The target is a putative pre-16S rRNA nuclease from bacteria, possibly a single domain of it: MSAPLPQGYLVSIVALDLGTKNIGVAYSPDGVFSFPLSSIKRSDLPSDIEAIRKVVLEKNANLLVVGYPASDIESEWAKFVRGFAGKLKEAIGIDIALVNESLTSIEARNLGHDMGKTDRQMRGKKDAIEAQLILMRYLETFSQRMADIDPDSD

The starting design is a minibinder of 68 residues: NEDLEELKEIIEMQIELLRLQIKRFKRFVSRNGPNPGQKKQYEQAMKQLETLEKELKEIEKKIKKAKQ

Computed backbone of the complex, before any changes:
């Protein structure tokens, strides 16, 4: 699956942190700051896709960014995430980028299993921050690529 | 203490987020000039970063004492 490249300064991006029970959602209107949106409670695949489609339409998003837990051997969950992204692209027709989560984030999740040791008090905060980090880390990769392409930058 | 370690992790994640946003804002201003709509967001991020860095130091002290 080839990752779409942002063209110029795309400003309307939605990021998803796909969890087993909830989908964390973040949004950037300007490619500089990100904001949390209400998480989506997982249900069935068609309902989950429709909820995401509504967010995409409400924010006039040009790109979906989906966190992808890379590892030496692709886990069953990673296969599900990749398949889910494919279904999103098919159903919504929006460009989707799978973002490899940082090695630090991967290590923390592997040790703590979704960091879900305490459900009610901390889960919402973590989910929101994780979706925002996925978005901001993707934007840093985009900025690196734009610096390489833009002949007027230096 | 497991609760302290989890809180530390959340604070560290928030600090990373704020630093990325501040870095991107400075790059944006450098290339495009100032944007008044983003200035409030930047000032809030700077204040929040300062607060969180102090909280991180306090939590690290508590974790260190718990290990003695």
């Amino acid at each position: 699956m080839s990752a779409p490249l942002p063209q110029g300064y795309l400003v309307s991006i939605v990021a998803l942190d796909l969890g087993t029970k909830n989908i964390g959602v973040a949004y950037s209107p300007d490619g500089v700051f990100s904001f949390p949106l209400s998480s989506i409670k997982r249900s069935d695949l068609p309902s989950d896709i429709e909820a995401i489609r509504k967010v995409v339409l409400e924010k006039n998003a040009n790109l979906l960014v989906v966190g992808y837990p890379a590892s030496d051997i692709e886990s069953e969950w990673a296969k599900f995430v990749r398949g889910f992204a494919g279904k999103l692209k098919e159903a919504i027709g929006i460009d989707i980028a799978l973002v490899n989560e940082s090695l630090t984030s991967i290590e923390a999740r592997n040790l703590g299993h979704d960091m879900g040791k305490t459900d009610r008090q901390m889960r919402g905060k973590k989910d929101a921050i994780e979706a925002q980090l996925i978005l901001m880390r993707y934007l840093e990769t985009f900025s690196q690529r734009m610096a390489d392409i833009d002949p007027d930058s230096d | 203490n497991e609760d302290l370690e989890e809180l530390k992790e959340i604070i560290e994640m928030q600090i990373e987020l704020l630093r990325l946003q501040i870095k991107r804002f400075k790059r944006f201003v450098s290339r495009n000039g100032p944007n008044p709509g983003q200035k409030k967001q930047y000032e809030q991020a700077m204040k929040q970063l300062e607060t969180l860095e102090k909280e991180l130091k306090e939590i690290e002290k508590k974790i260190k004492k718990a290990k003695q």

The site consists of a helical stretch of the target, from Met122 to Ser143, and a neighboring loop, from Asp30 to Phe35. The helical part offers a nonpolar strip of Met122, Ile129, Leu133 and Met136, bordered by the charges of Lys126, Arg137 and Glu140. The binder lays its first helix along this strip, with Ile10, Met13, Leu17 and Leu20 in the middle and salt bridges alongside. The far end of that helix and part of the second meet the target loop around Val32 and Phe33. All structures and binding outcomes here are computed predictions, not experimental measurements.

Each round mutates the best design so far, called the reference, which at first is the starting design.

Round 1 combines E2Y and Q41W, and the calculation strongly disfavors the pair. In the reference, binder Glu2 forms a salt bridge with target Lys117, while binder Gln41 rests against target Phe33 and Phe35. Tyrosine removes the charge, and tryptophan needs much more room than glutamine. Either could be responsible, but the variant cannot be placed reliably on the target, so its contacts are unknown.

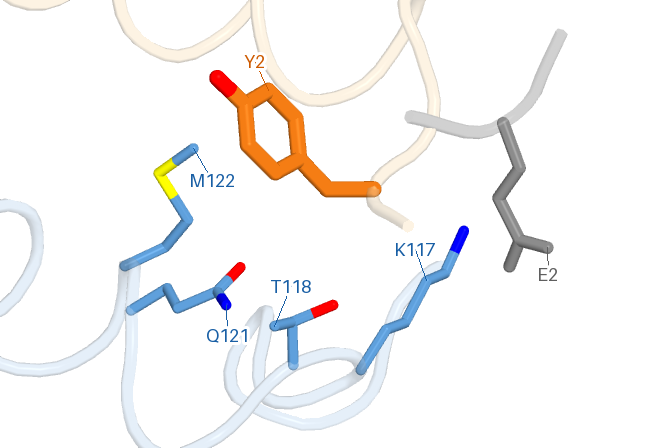
E2Y is laid onto the reference pose, with the old side chain gray, the new one orange, and target Lys117, Thr118, Gln121 and Met122 blue. In every panel, a dashed line is a polar contact in that particular model; the text counts only contacts that most of the models share.

In round 2, E6D and E16T together lower computed binding. Binder Glu6 pairs with target Lys126, and binder Glu16 lies on target Leu133 while pairing with Arg137. Neither shorter replacement holds a steady contact, which suggests that reach matters even where charge is kept. The binder shifts, bringing its Tyr42 and Ala45 against target Phe33 but losing, among other contacts, the salt bridge from its Glu9 to target Lys126.

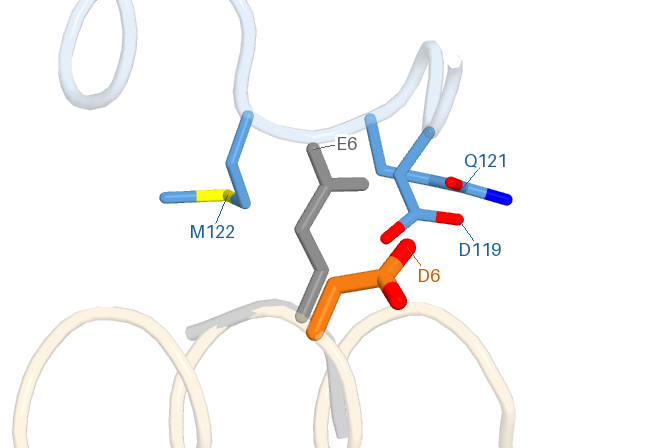
E6D is shown near target Asp119, Gln121 and Met122, with the old binder laid onto the new pose.

Round 3 pairs E6D with Q21E, giving a design much less likely to bind, by the model. Binder Gln21 sits against target Phe33 and Met136 and hydrogen-bonds to both the backbone and side chain of Ser34. Glutamate has nearly the same shape, but it lacks the amide's hydrogen-bond donor and brings a charge between nonpolar neighbors. That may be why no dependable pose emerges, although the share due to E6D cannot be separated.

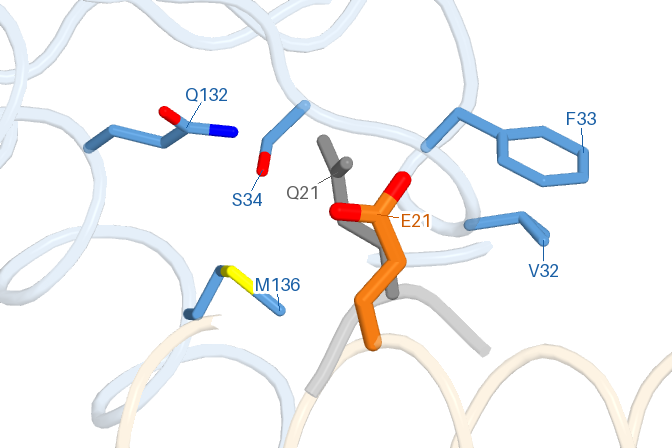
Q21E is shown among target Val32, Phe33, Ser34, Gln132 and Met136.

Round 4 makes the single mutation E16V, which is disfavored by the calculation. Valine keeps neither the salt bridge to target Arg137 nor the packing against Leu133, probably because it is too short. A more hydrophobic residue therefore need not make more hydrophobic contact. The pose also moves, and binder Lys23 loses its salt bridge to target Glu140.

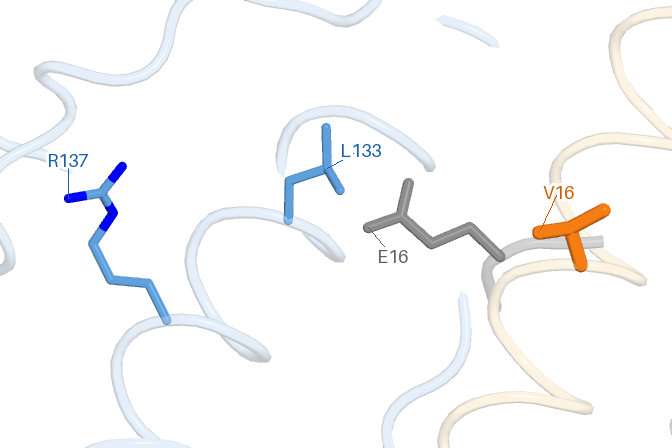
E16V is shown beside target Leu133 and Arg137.

With I10M in round 5, computed binding goes down. Binder Ile10 lies against target Met122 and Lys126, and methionine keeps both while also reaching Ile129. Farther along, however, binder Gln21 loses its hydrogen bond to the side chain of target Ser34. That loss, or the cost of ordering a more flexible side chain, may outweigh the added packing.

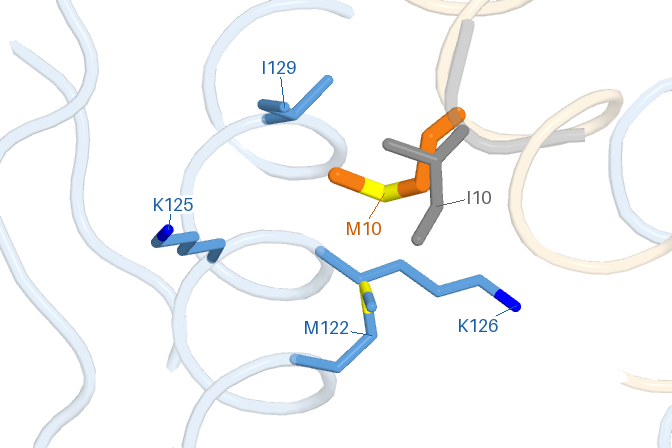
I10M is shown with target Met122, Lys125, Lys126 and Ile129.

Round 6 introduces F25L, and computed binding falls sharply. Binder Phe25 meets target Phe33 in the reference, whereas the leucine variant has no reliable placement. Since leucine is also nonpolar, the result suggests that the size or flat face of the aromatic ring matters here.

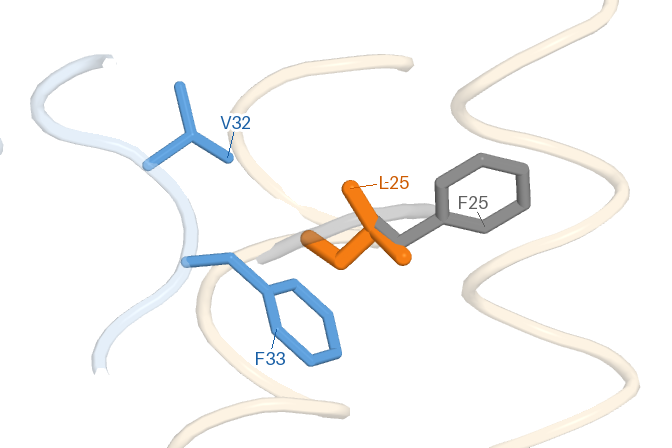
F25L is shown next to target Val32 and Phe33.

In round 7, M13Y makes the design less likely to bind, by the model. Binder Met13 fits among target Ile129, Glu130 and Leu133, and tyrosine retains only the nonpolar partners. The binder moves and gains contacts with the target loop, but its Glu9 and Glu16 lose their salt bridges to target Lys126 and Arg137. The rigid ring seems to fit only at the expense of its neighbors.

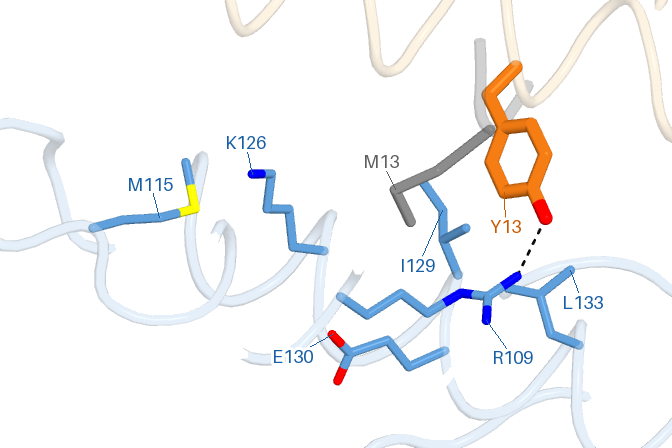
M13Y is shown with target Arg109, Met115, Lys126, Ile129, Glu130 and Leu133.

Round 8 tests L17E, which the calculation strongly disfavors. Binder Leu17 occupies the middle of the interface, against target Gln132 and Leu133. The variant yields no trustworthy pose. A likely reason is that a carboxylate would have to shed water to lie on this largely nonpolar surface.

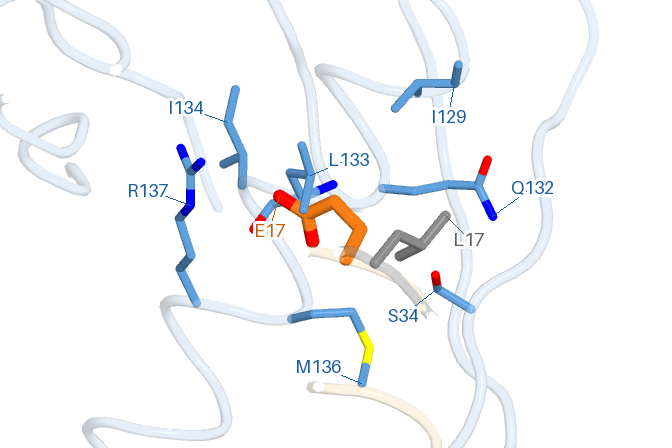
L17E is laid onto the reference pose amid target residues including Ile129, Gln132, Leu133 and Met136.

Round 9 brings L17F together with K23R, and computed binding drops steeply. Both mutations preserve chemical class, yet the model cannot settle on a complex. Phenylalanine may crowd the space beside target Gln132 and Leu133, while arginine could in principle keep the salt bridge that binder Lys23 makes with target Glu140. Bulk at position 17 is thus a plausible cause, though the round does not isolate it.

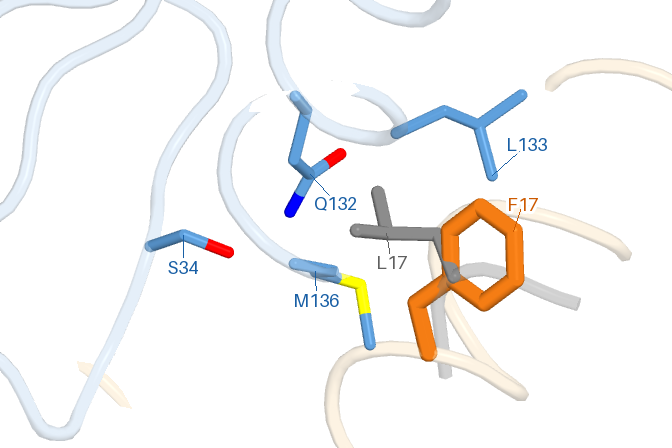
L17F is shown with target Ser34, Gln132, Leu133 and Met136.

In round 10, Q14S and K23E leave the design far less likely to bind, by the model. Serine is probably too short to replace the contact of binder Gln14 with target Ile129, and K23E puts a negative charge where lysine pairs with target Glu140. With no credible pose for the variant, both explanations remain inferences.

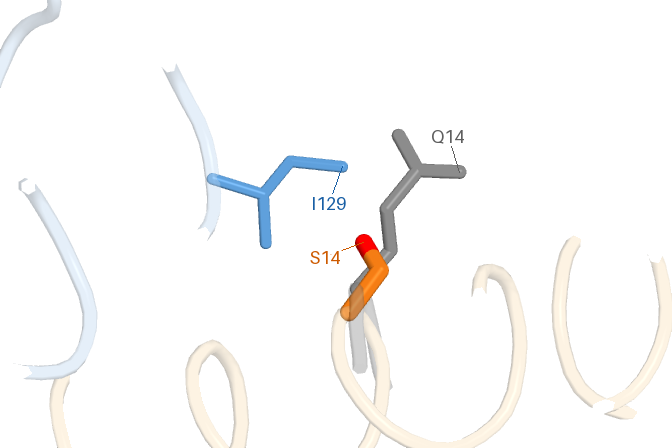
Q14S is laid onto the reference pose beside target Ile129.

Round 11 places Q38V in the second helix, and the calculation disfavors it. Binder Gln38 hydrogen-bonds to target Asp30 and leans on Phe33. Valine only grazes target Asp30 and Val32, and its side chain cannot form a hydrogen bond. This part of the loop appears to suit a longer, polar partner.

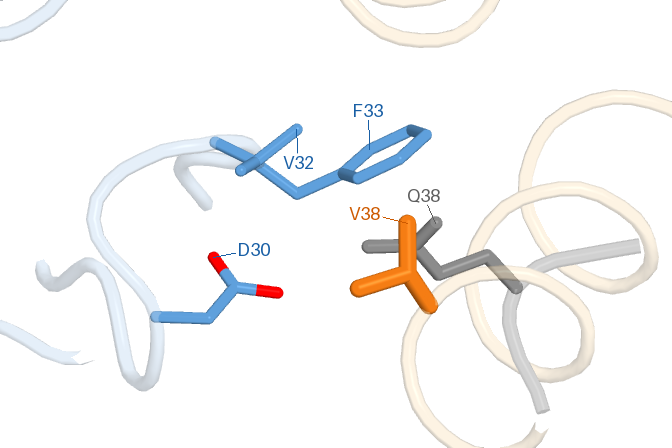
Q38V is shown with target Asp30, Val32 and Phe33.

Round 12 introduces D3Y, and computed binding goes up. Binder Asp3, near the start of the first helix, has no steady contact with the target, whereas tyrosine settles against target Met122. Aromatic rings associate well with the polarizable, sulfur-containing side chain of methionine, and this one probably extends the nonpolar interface without sacrificing an existing contact. The D3Y design becomes the reference.

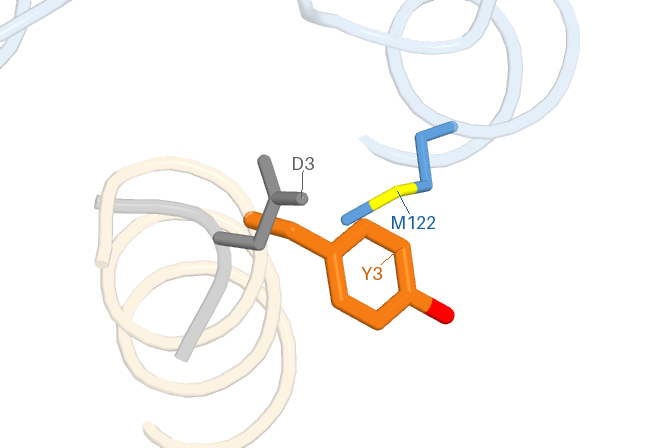
D3Y is shown beside target Met122.

In round 13, M13V is strongly disfavored by the calculation. In the current reference, binder Met13 spans target Lys126, Ile129, Glu130 and Leu133, of which valine reaches only Ile129. The pose shifts, and binder Glu9 and Glu16 again lose their salt bridges. Taken with M13Y, this suggests a position suited to a long, flexible chain, which neither a ring nor a short branch can imitate.

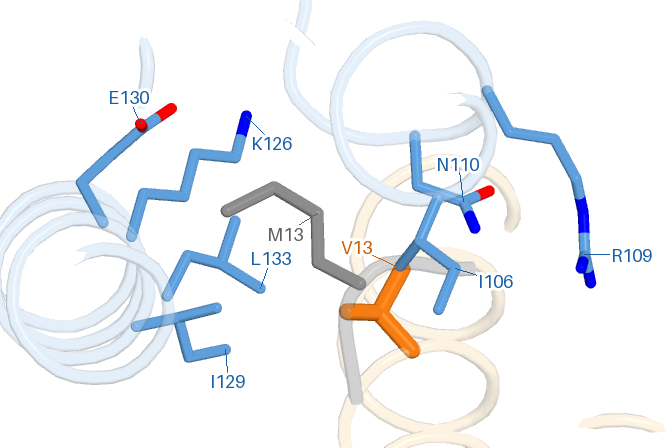
M13V is shown with target residues including Lys126, Ile129, Glu130 and Leu133.

Round 14 combines Y3V and E9I, and computed binding goes far down. Valine barely reaches target Met122, on which binder Tyr3 rests. Isoleucine gives up the salt bridge to target Lys126 and instead meets Leu111 in a displaced pose, where binder Glu6 loses its salt bridge too. Each mutation removes an interaction, so both may contribute.

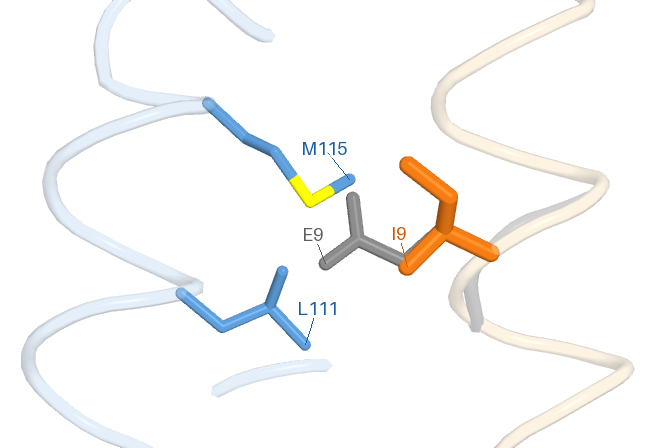
E9I is shown near target Leu111 and Met115, with the old binder laid onto the new pose.

With L17Y in round 15, the design is much less likely to bind, by the model. Binder Leu17 nestles among target Gln132, Leu133 and Met136, while tyrosine lies farther along, on Met136 and Glu140. The displacement takes binder Ile10 off target Met122 and brings binder Glu6 close to the like charge of target Glu130. The larger, more polar side chain apparently cannot occupy leucine's place, in keeping with the earlier rounds at this position.

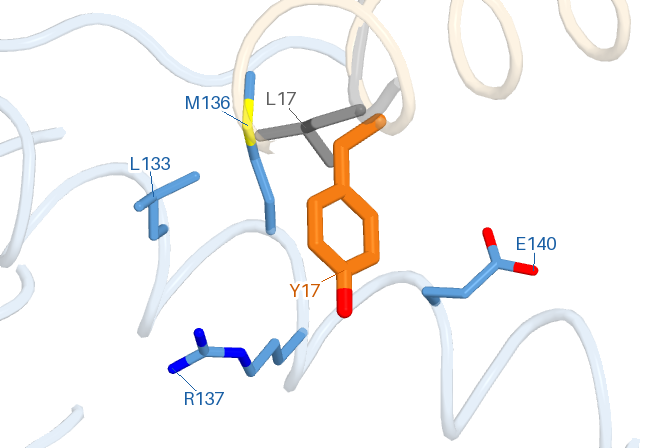
L17Y is shown with target Leu133, Met136, Arg137 and Glu140, with the old binder laid onto the new pose.

Round 16 pairs S30K and N35T, and the calculation favors the result. Binder position 30 lies late in the first helix and position 35 in the connecting loop, and neither has a steady target contact before or after. Elsewhere, binder Phe25 gains contact with target Val32. An indirect effect on the turn between the helices is possible, but the contacts do not establish the cause or which mutation matters. Both are carried forward.

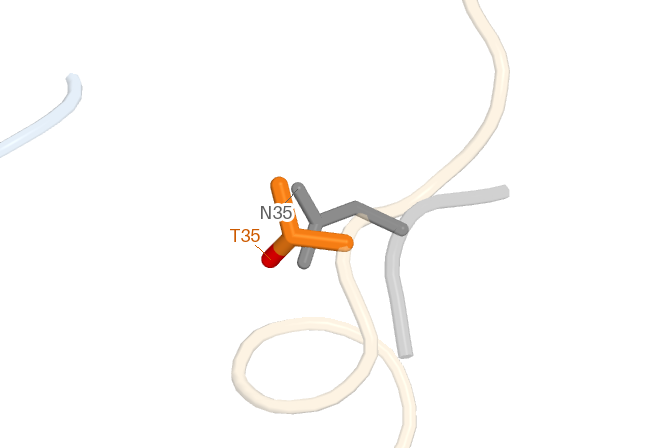
N35T is shown with the old binder laid onto the new pose and no target residue close enough to draw.

The best design overall carries D3Y, S30K and N35T. It is strongly favored over the starting design by the calculation, and its interface is predicted with confidence.

Its sequence is: NEYLEELKEIIEMQIELLRLQIKRFKRFVKRNGPTPGQKKQYEQAMKQLETLEKELKEIEKKIKKAKQ

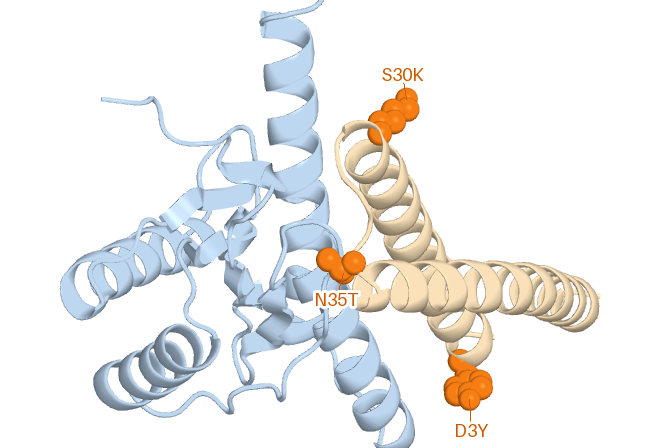
The whole final complex is shown with the target pale blue, the binder pale orange, and the side chains changed by D3Y, S30K and N35T as orange spheres.

For this target, the predictions favor a helix whose nonpolar side chains closely match the strip from target Met122 to Met136. On the binder, that means tyrosine at position 3, isoleucine at 10, flexible methionine at 13 and leucine at 17. Long charged side chains line the edges, with binder Glu6 and Glu9 facing target Lys126, binder Glu16 facing target Arg137, and binder Lys23 and Arg27 facing target Glu140. Among these charges, only Glu16 is tested alone.

At the target loop, the predictions favor an aromatic ring at binder position 25 for target Val32 and Phe33, and glutamines at binder positions 21 and 38 for hydrogen bonds to target Ser34 and Asp30, although the evidence for position 21 comes from a paired mutation. Binder Leu20, Arg24 and Phe28 also carry the modelled interface but are never varied. The changes to avoid, by the model, are charge or extra bulk at the center, shorter side chains where contacts need reach, and loss or reversal of the flanking charges. The computed gains come from positions with no previous steady contact, leaving the established core in place.